# Fitting a nanobody to the helices of an HPt domain

How do you grip a surface that is partly oily and partly polar? Our target, an HPt domain-containing protein from Chitinophaga, presents a largely helical face where tyrosines and aliphatic side chains lie beside amides, hydroxyls and charges. A binder has to cover the nonpolar parts without leaving the polar groups short of partners.

Every structure here, and every gain, loss or tie, is computed rather than measured.

The target sequence: MSDALYQPRFEFDTRLDSSLYLTYEQNECYALVVFENYVASIQLKLAELEDAVSDKDVSKIDLLAHAHISTYNYVGLSHIAEIMREIRHRVNTYDWDHVKHLTEQARVQTEDASPIISQELERLQLFIKNNQL

Our starting nanobody: DVQLVESGGGLVQPGGSLRLSCAASGDVSDVDLMGWYRQAPGKQRELVATIFDFRVTYYADSVKGRFTISRDNAKNTVYLQMNSLRPEDTAVYYCNAIADDDDDGPKQYWGQGTLVTVSS

Folding the sequences together gives this model.
């Protein structure tokens, strides 16, 4: 029994972790939604976390860092998602020097990733349009 | 684990409307991405609509302007409002969810489906 021919699938830039994308079967339309959400929200989300860290608000830092894990993971920035997990561990022991450092590191790495993510979103939009998805 | 239960399917005349619901239960705190697929007899399952963070949406071209997806995060429920229904919308509609569990990593879940029949 022959299966239908596989359509060409969108592949993430190799610098991005595609494990979550593979879990939802390389659904380009789902990827589009998560990349659009990331671009629209990440600067505000990171600023909110930075403000919470400045205020030393333990419960708010924990809540925000937890929410950011998924935001980074869906776009394949798993190394930054891991920074968010580390922030959660450190804030629970009141390790403010590490929490501050990790938050600054997350900012730097988020900015470093910005051109990669912007290019990926544009590539994904074109792929979807060109394949009538 | 997450369980998805669809409801709201049925028989409707062309031009009519239906509202599908998909309630998520279980370990729902990590459910980020929800969507609707449909499968007509003899056809492959196709994505109809998807929603992330209840504002970022995608629609298949065949349903744009007629269908609206929405999400009530407090109830962990996604809806598909289907207006101006056509016979070609006849299908089993399936709810889908993606969760990124802190402990177990990403997982995909499917409902059992709800039948929508558009016929005179």
């Amino acid at each position: 029994m022959s299966d239908a021919l596989y359509q060409p699938r969108f592949e993430f830039d190799t610098r991005l972790d595609s494990s979550l994308y593979l879990t939802y079967e390389q659904n380009e339309c789902y990827a589009l939604v998560v990349f659009e959400n990331y671009v629209a929200s990440i600067q505000l989300k990171l600023a909110e976390l930075e403000d919470a860290v400045s205020d030393k608000d333990v419960s708010k830092i924990d809540l925000l860092a937890h929410a950011h894990i998924s935001t980074y993971n869906y776009v394949g920035l798993s190394h930054i998602a891991e920074i968010m997990r580390e922030i959660r561990h450190r804030v629970n022991t009141y390790d403010w020097d590490h929490v501050k450092h990790l938050t600054e590191q997350a900012r730097v790495q988020t900015e470093d990733a910005s051109p990669i993510i912007s290019q990926e979103l544009e590539r994904l939009q074109l792929f979807i349009k060109n394949n009538q998805l | 684990d997450v369980q998805l239960v669809e409801s709201g399917g049925g028989l409707v005349q062309p031009g009519g409307s239906l509202r599908l619901s998909c309630a998520a239960s279980g370990d729902v705190s990590d459910v980020d991405l929800m969507g609707w697929y449909r499968q007509a007899p003899g056809k492959q399952r196709e994505l109809v609509a998807t929603i992330f963070d209840f504002r970022v949406t995608y629609y298949a071209d065949s349903v744009k302007g007629r269908f609206t997806i929405s999400r009530d995060n407090a109830k962990n429920t996604v809806y598909l409002q289907m207006n101006s229904l056509r016979p070609e919308d006849t299908a089993v509609y399936y709810c889908n969810a993606i969760a990124d569990d802190d402990d177990d990593g990403p997982k995909q879940y499917w409902g059992q489906g709800t039948l929508v029949t558009v016929s005179s």

Numbering runs sequentially along each chain, with no antibody scheme. We compare each variant with the baseline, the best design so far.

## 1. V56L/D104G

V56L/D104G is disfavored by the calculation. The binder's V56, in CDR2, rests on target V33 and N37, while D104 in CDR3 has no steady partner. The variant cannot be placed reliably, so we cannot tell which mutation costs us.

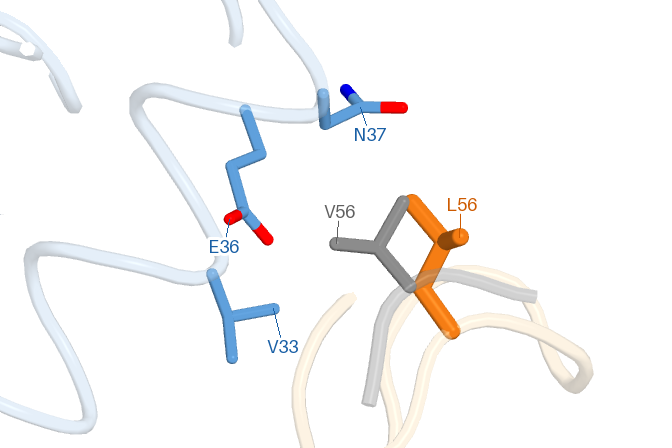
V56L near target V33, E36 and N37, with the old side chain gray, the new one orange and target residues blue. Here and below, any dashes link polar atoms that lie close in one sampled model; some don't hold up in repeat predictions, and the text doesn't count them.

## 2. G105N

The calculation disfavors G105N. This CDR3 glycine makes no lasting contact, yet replacing it leaves the binding mode uncertain. Contacts do not explain that; perhaps the loop needs glycine's backbone freedom.

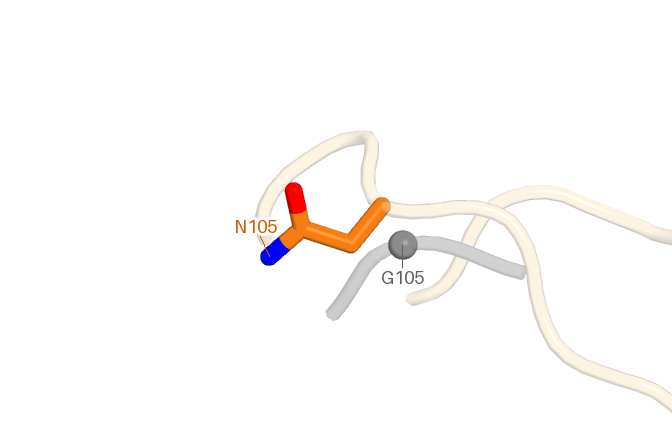
G105N, with no target residue close enough to draw.

## 3. D32I/F52V/D102H/P106T

Together, D32I/F52V/D102H/P106T are disfavored. In the baseline, CDR1's D32 hydrogen-bonds to target S70 and Y74, and CDR2's F52 covers target V33, V34, N37 and Y74. In CDR3, D102 engages target H66 and R88, and P106 lies against target L20 and T23. With all these replaced, no dependable arrangement emerges, and no single culprit.

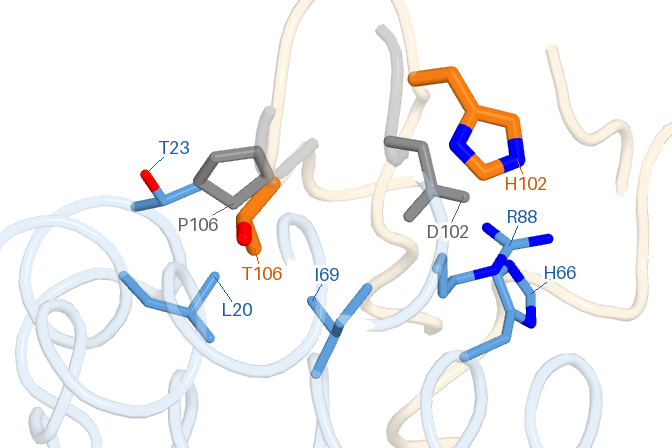
P106T and D102H laid onto the earlier pose, near target L20, T23, H66, I69 and R88.

## 4. D32K/L33F

D32K/L33F, in CDR1, is disfavored by the calculation. Lysine reverses the charge beside target S70 and Y74, and phenylalanine adds bulk where leucine meets target Y30. Either could disrupt the fit, but the model is too uncertain to say.

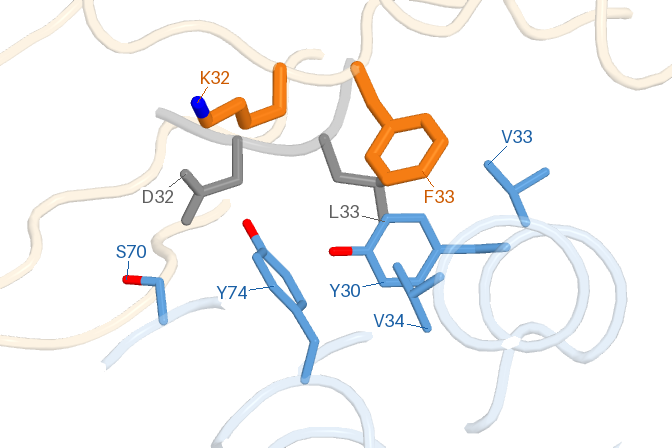
L33F and D32K near target Y30, V33, V34, S70 and Y74.

## 5. L33E/V56L

The calculation favors L33E/V56L. Where the binder's L33 simply leaned on target Y30, glutamate packs against and hydrogen-bonds to target Y24, Y30 and Y74. That makes chemical sense, since tyrosine hydroxyls are good donors to a carboxylate. Binder L56 keeps valine's partners.

The nanobody also shifts: its framework R45 pairs with target E25, while its Y37 lets go of target N27 and Y30. Glutamate is the tempting explanation, though not an isolated one. Both mutations enter the baseline.

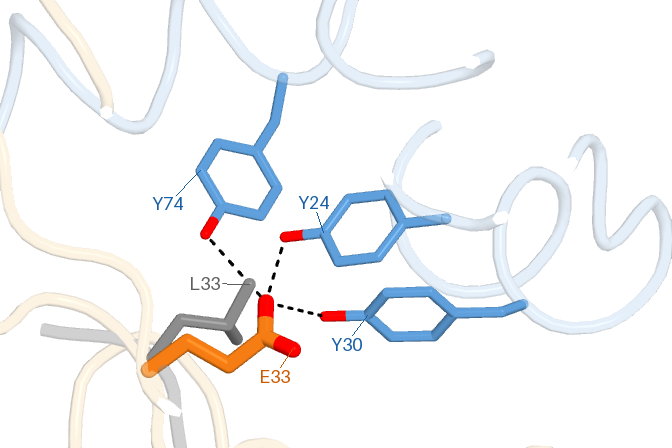
L33E near target Y24, Y30 and Y74, with the old binder laid onto the new pose.

## 6. D53Q/D100K

D53Q/D100K is strongly disfavored. In the current baseline, CDR2's D53 forms a salt bridge with target K45, and CDR3's D100 another with target R85. We neutralize one acid and reverse the other, and no credible complex results. Lysine facing arginine may contribute.

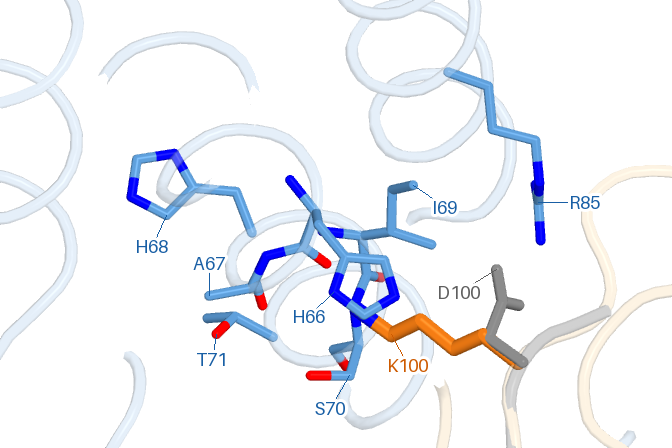
D100K laid onto the earlier pose, near target H66, I69, S70 and R85.

## 7. D100P

D100P alone is favored by the calculation, so that salt bridge to target R85 is dispensable. Proline packs against target L20 and Y74 instead, and its ring may steady CDR3. Elsewhere, binder F52 trades target S70 for Y30 and V34, and binder D101 reaches target I69. We keep the proline.

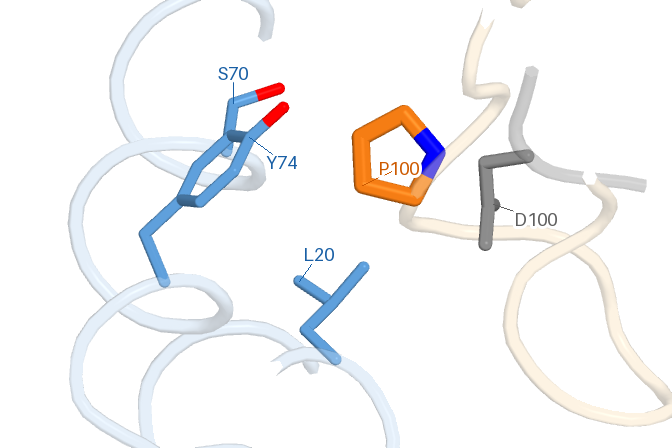
D100P near target L20, S70 and Y74, with the old binder laid onto the new pose.

## 8. T50I/D101R

The calculation strongly disfavors T50I/D101R. CDR2's T50 only grazes target Y30, but binder D101 holds target R85 through both a salt bridge and a backbone hydrogen bond. Arginine there could be repelled, although without a trustworthy pose we cannot clear the isoleucine.

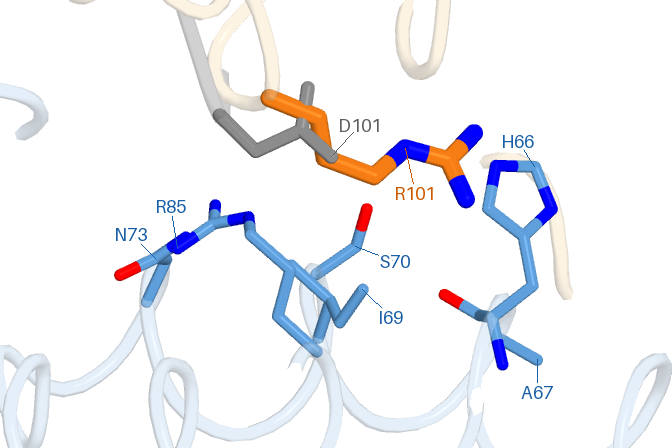
D101R laid onto the earlier pose, near target H66, I69, N73 and R85.

## 9. D32N

D32N is disfavored. The amide keeps the hydrogen bond to target S70 but no longer packs against it, and the binder moves. Its CDR1 gains contacts with target L63 and H66, while its R45, I98 and P100 lose target E25, T23 and L20, respectively. The carboxylate apparently helps set the orientation.

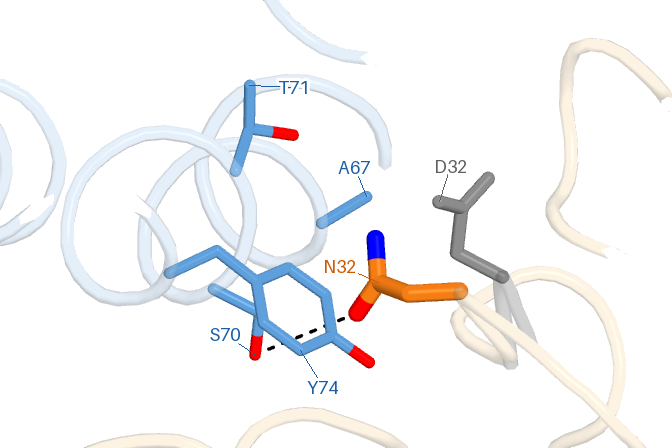
D32N near target A67, S70, T71 and Y74, with the old binder laid onto the new pose.

## 10. T50M/F52M/T57I/I98H

T50M/F52M/T57I/I98H is heavily disfavored by the calculation. Binder M50 gains packing on target Y30, CDR3's H98 adds target Y24, and I57 in CDR2 remains peripheral. But binder M52 keeps only target Y74, giving up Y30 and V34, and D101 loses its salt bridge. Those losses may outweigh the gains.

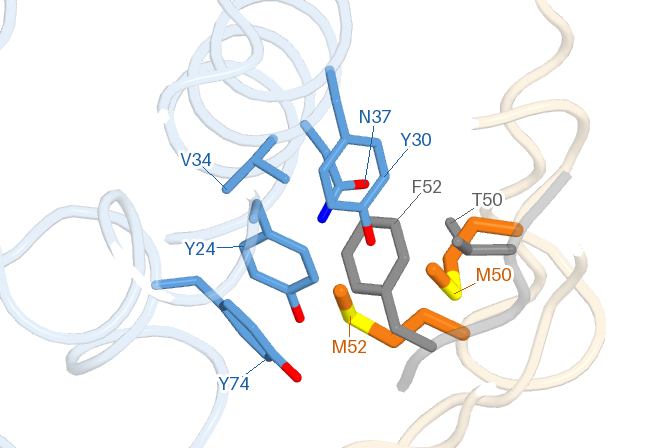
F52M and T50M near target Y24, Y30, V34, N37 and Y74.

## 11. D53E/P100I

The calculation disfavors D53E/P100I. Glutamate preserves the charge yet loses the bridge to target K45, merely brushing H66, which suggests that reach matters too. Isoleucine retains target Y74 and swaps L20 for S70, but lacks proline's backbone constraint. Either change could be responsible.

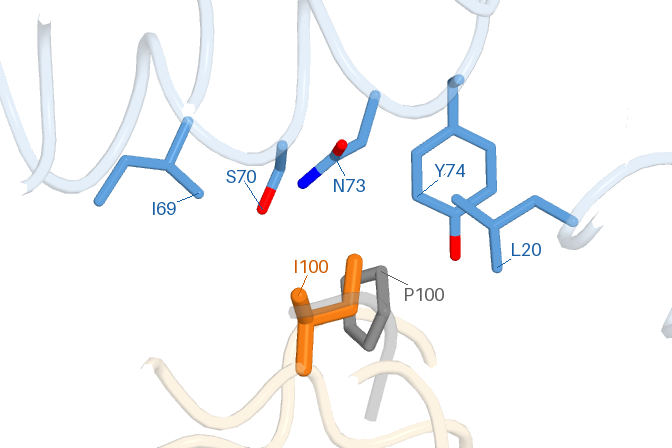
P100I near target L20, I69, S70, N73 and Y74.

## 12. F54T/R55G

F54T/R55G is strongly favored by the calculation. Neither original CDR2 residue has a steady partner. Threonine now packs against and hydrogen-bonds to target N37, while glycine stays out of contact and may ease the turn.

As the pose shifts, binder F52 and D53 also engage target N37, and binder D32 packs on target Y74 rather than S70. The bridge to target E25 and packing on T23 are lost. The pair joins the baseline, sharing the credit.

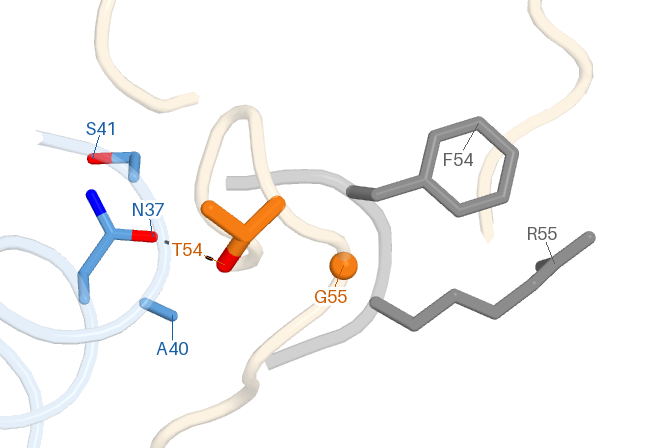
F54T and R55G near target N37, A40 and S41, with the old binder laid onto the new pose.

## 13. D30S/T57I/D101G/D104G

The calculation favors D30S/T57I/D101G/D104G. Binder S30, in CDR1, and I57 stay at the margins. G101 preserves a backbone hydrogen bond to target H66, though binder D102 loses its own. G104 turns a glancing contact into a backbone-to-backbone hydrogen bond with target S70, and binder I98 gains target Y74.

Shedding side chains may let CDR3 lie closer to the helix. We carry all four forward, noting that T57I and D104G each appeared in a losing combination earlier.

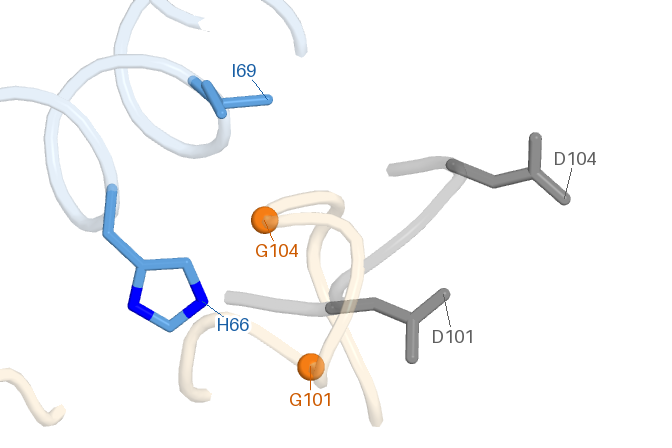
D104G and D101G near target H66 and I69, with the old binder laid onto the new pose.

## 14. E33M/T54G

E33M/T54G is sharply disfavored. Methionine touches target Y74 but cannot replace glutamate's hydrogen bonds to Y30 and Y74. Glycine gives up the bond to target N37 and the packing on S41. Losing both polar anchors plausibly explains the drop, though we cannot apportion it.

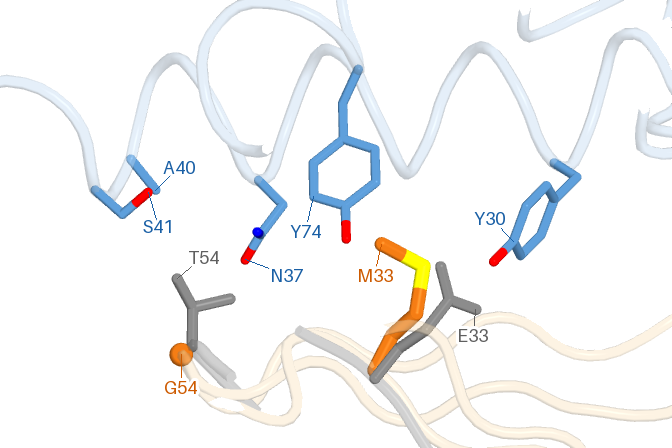
E33M and T54G near target Y30, N37, A40, S41 and Y74.

## 15. F52I

F52I is essentially neutral in the calculation. Isoleucine keeps target Y30, adds Y74 and releases V33, V34 and N37. In the shifted pose, binder D53 exchanges target N37 and K45 for S70, D32 loses its hydrogen bond, and R45 regains target E25. The trades seem to balance, and phenylalanine stays.

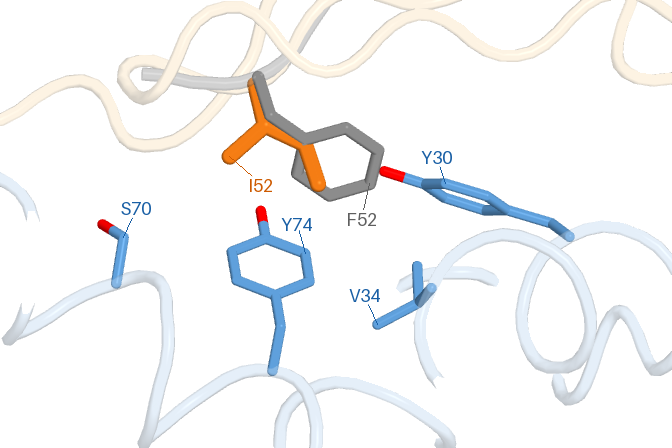
F52I near target Y30, V34, S70 and Y74, with the old binder laid onto the new pose.

## 16. F52K/L56Y/Y58F/G105Y

The calculation strongly disfavors F52K/L56Y/Y58F/G105Y. Lysine brings charge to the patch around target V33 and V34, and CDR2's Y58 loses the hydroxyl that bonds to target N27. Tyrosines add bulk near target E36 and S70. All are suspects, and no reliable structure separates them.

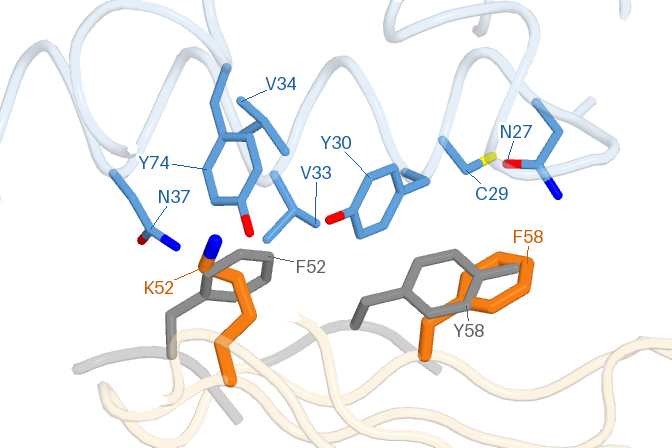
F52K and Y58F near target N27, C29, Y30, V33, V34, N37 and Y74.

## 17. T50P/G104R

T50P/G104R is strongly disfavored. Proline still touches target Y30 but may distort the binder's strand, while arginine loses glycine's backbone bond to target S70 and finds no steady replacement. Binder D32, D53 and Y58 also lose contacts with target Y74, N37 and N27, respectively.

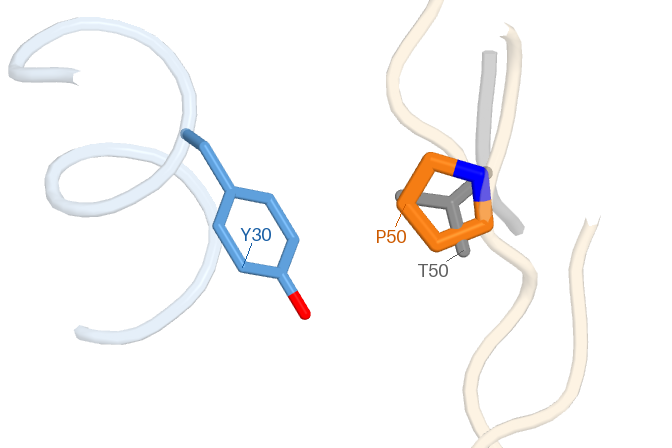
T50P beside target Y30.

## What this target wants

The best design is variant 13, carrying D30S/L33E/F54T/R55G/V56L/T57I/D100P/D101G/D104G. The calculation strongly favors it over the start and models its interface with confidence.

Its sequence: DVQLVESGGGLVQPGGSLRLSCAASGDVSSVDEMGWYRQAPGKQRELVATIFDTGLIYYADSVKGRFTISRDNAKNTVYLQMNSLRPEDTAVYYCNAIAPGDDGGPKQYWGQGTLVTVSS

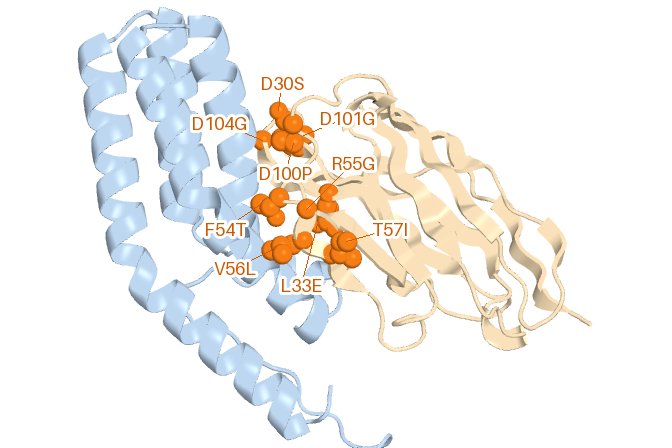
The final complex, target pale blue and binder pale orange, with side chains that differ from the start as orange spheres.

The predictions favor meeting the target's tyrosines with both hydrogen bonds and packing. Binder E33 accepts bonds from target Y30 and Y74, beside an aspartate at binder 32 that engages target S70. Binder 52 suits a sizeable hydrophobe, phenylalanine or isoleucine, while binder Y58 covers target C29, Y30 and V33 and bonds to N27.

Around target N37 and K45, they favor short polar side chains, the binder's D53 and T54. Along target H66 to Y74, they favor proline at binder 100, with glycines at 101 and 104 bonding through the backbone.

The changes to avoid on the binder are asparagine at 32 or 105 and, on the weaker evidence of combined mutations, positive charge at 32, 52, 100, 101 or 104, replacing T50, or stripping the polar groups from 33 and 54.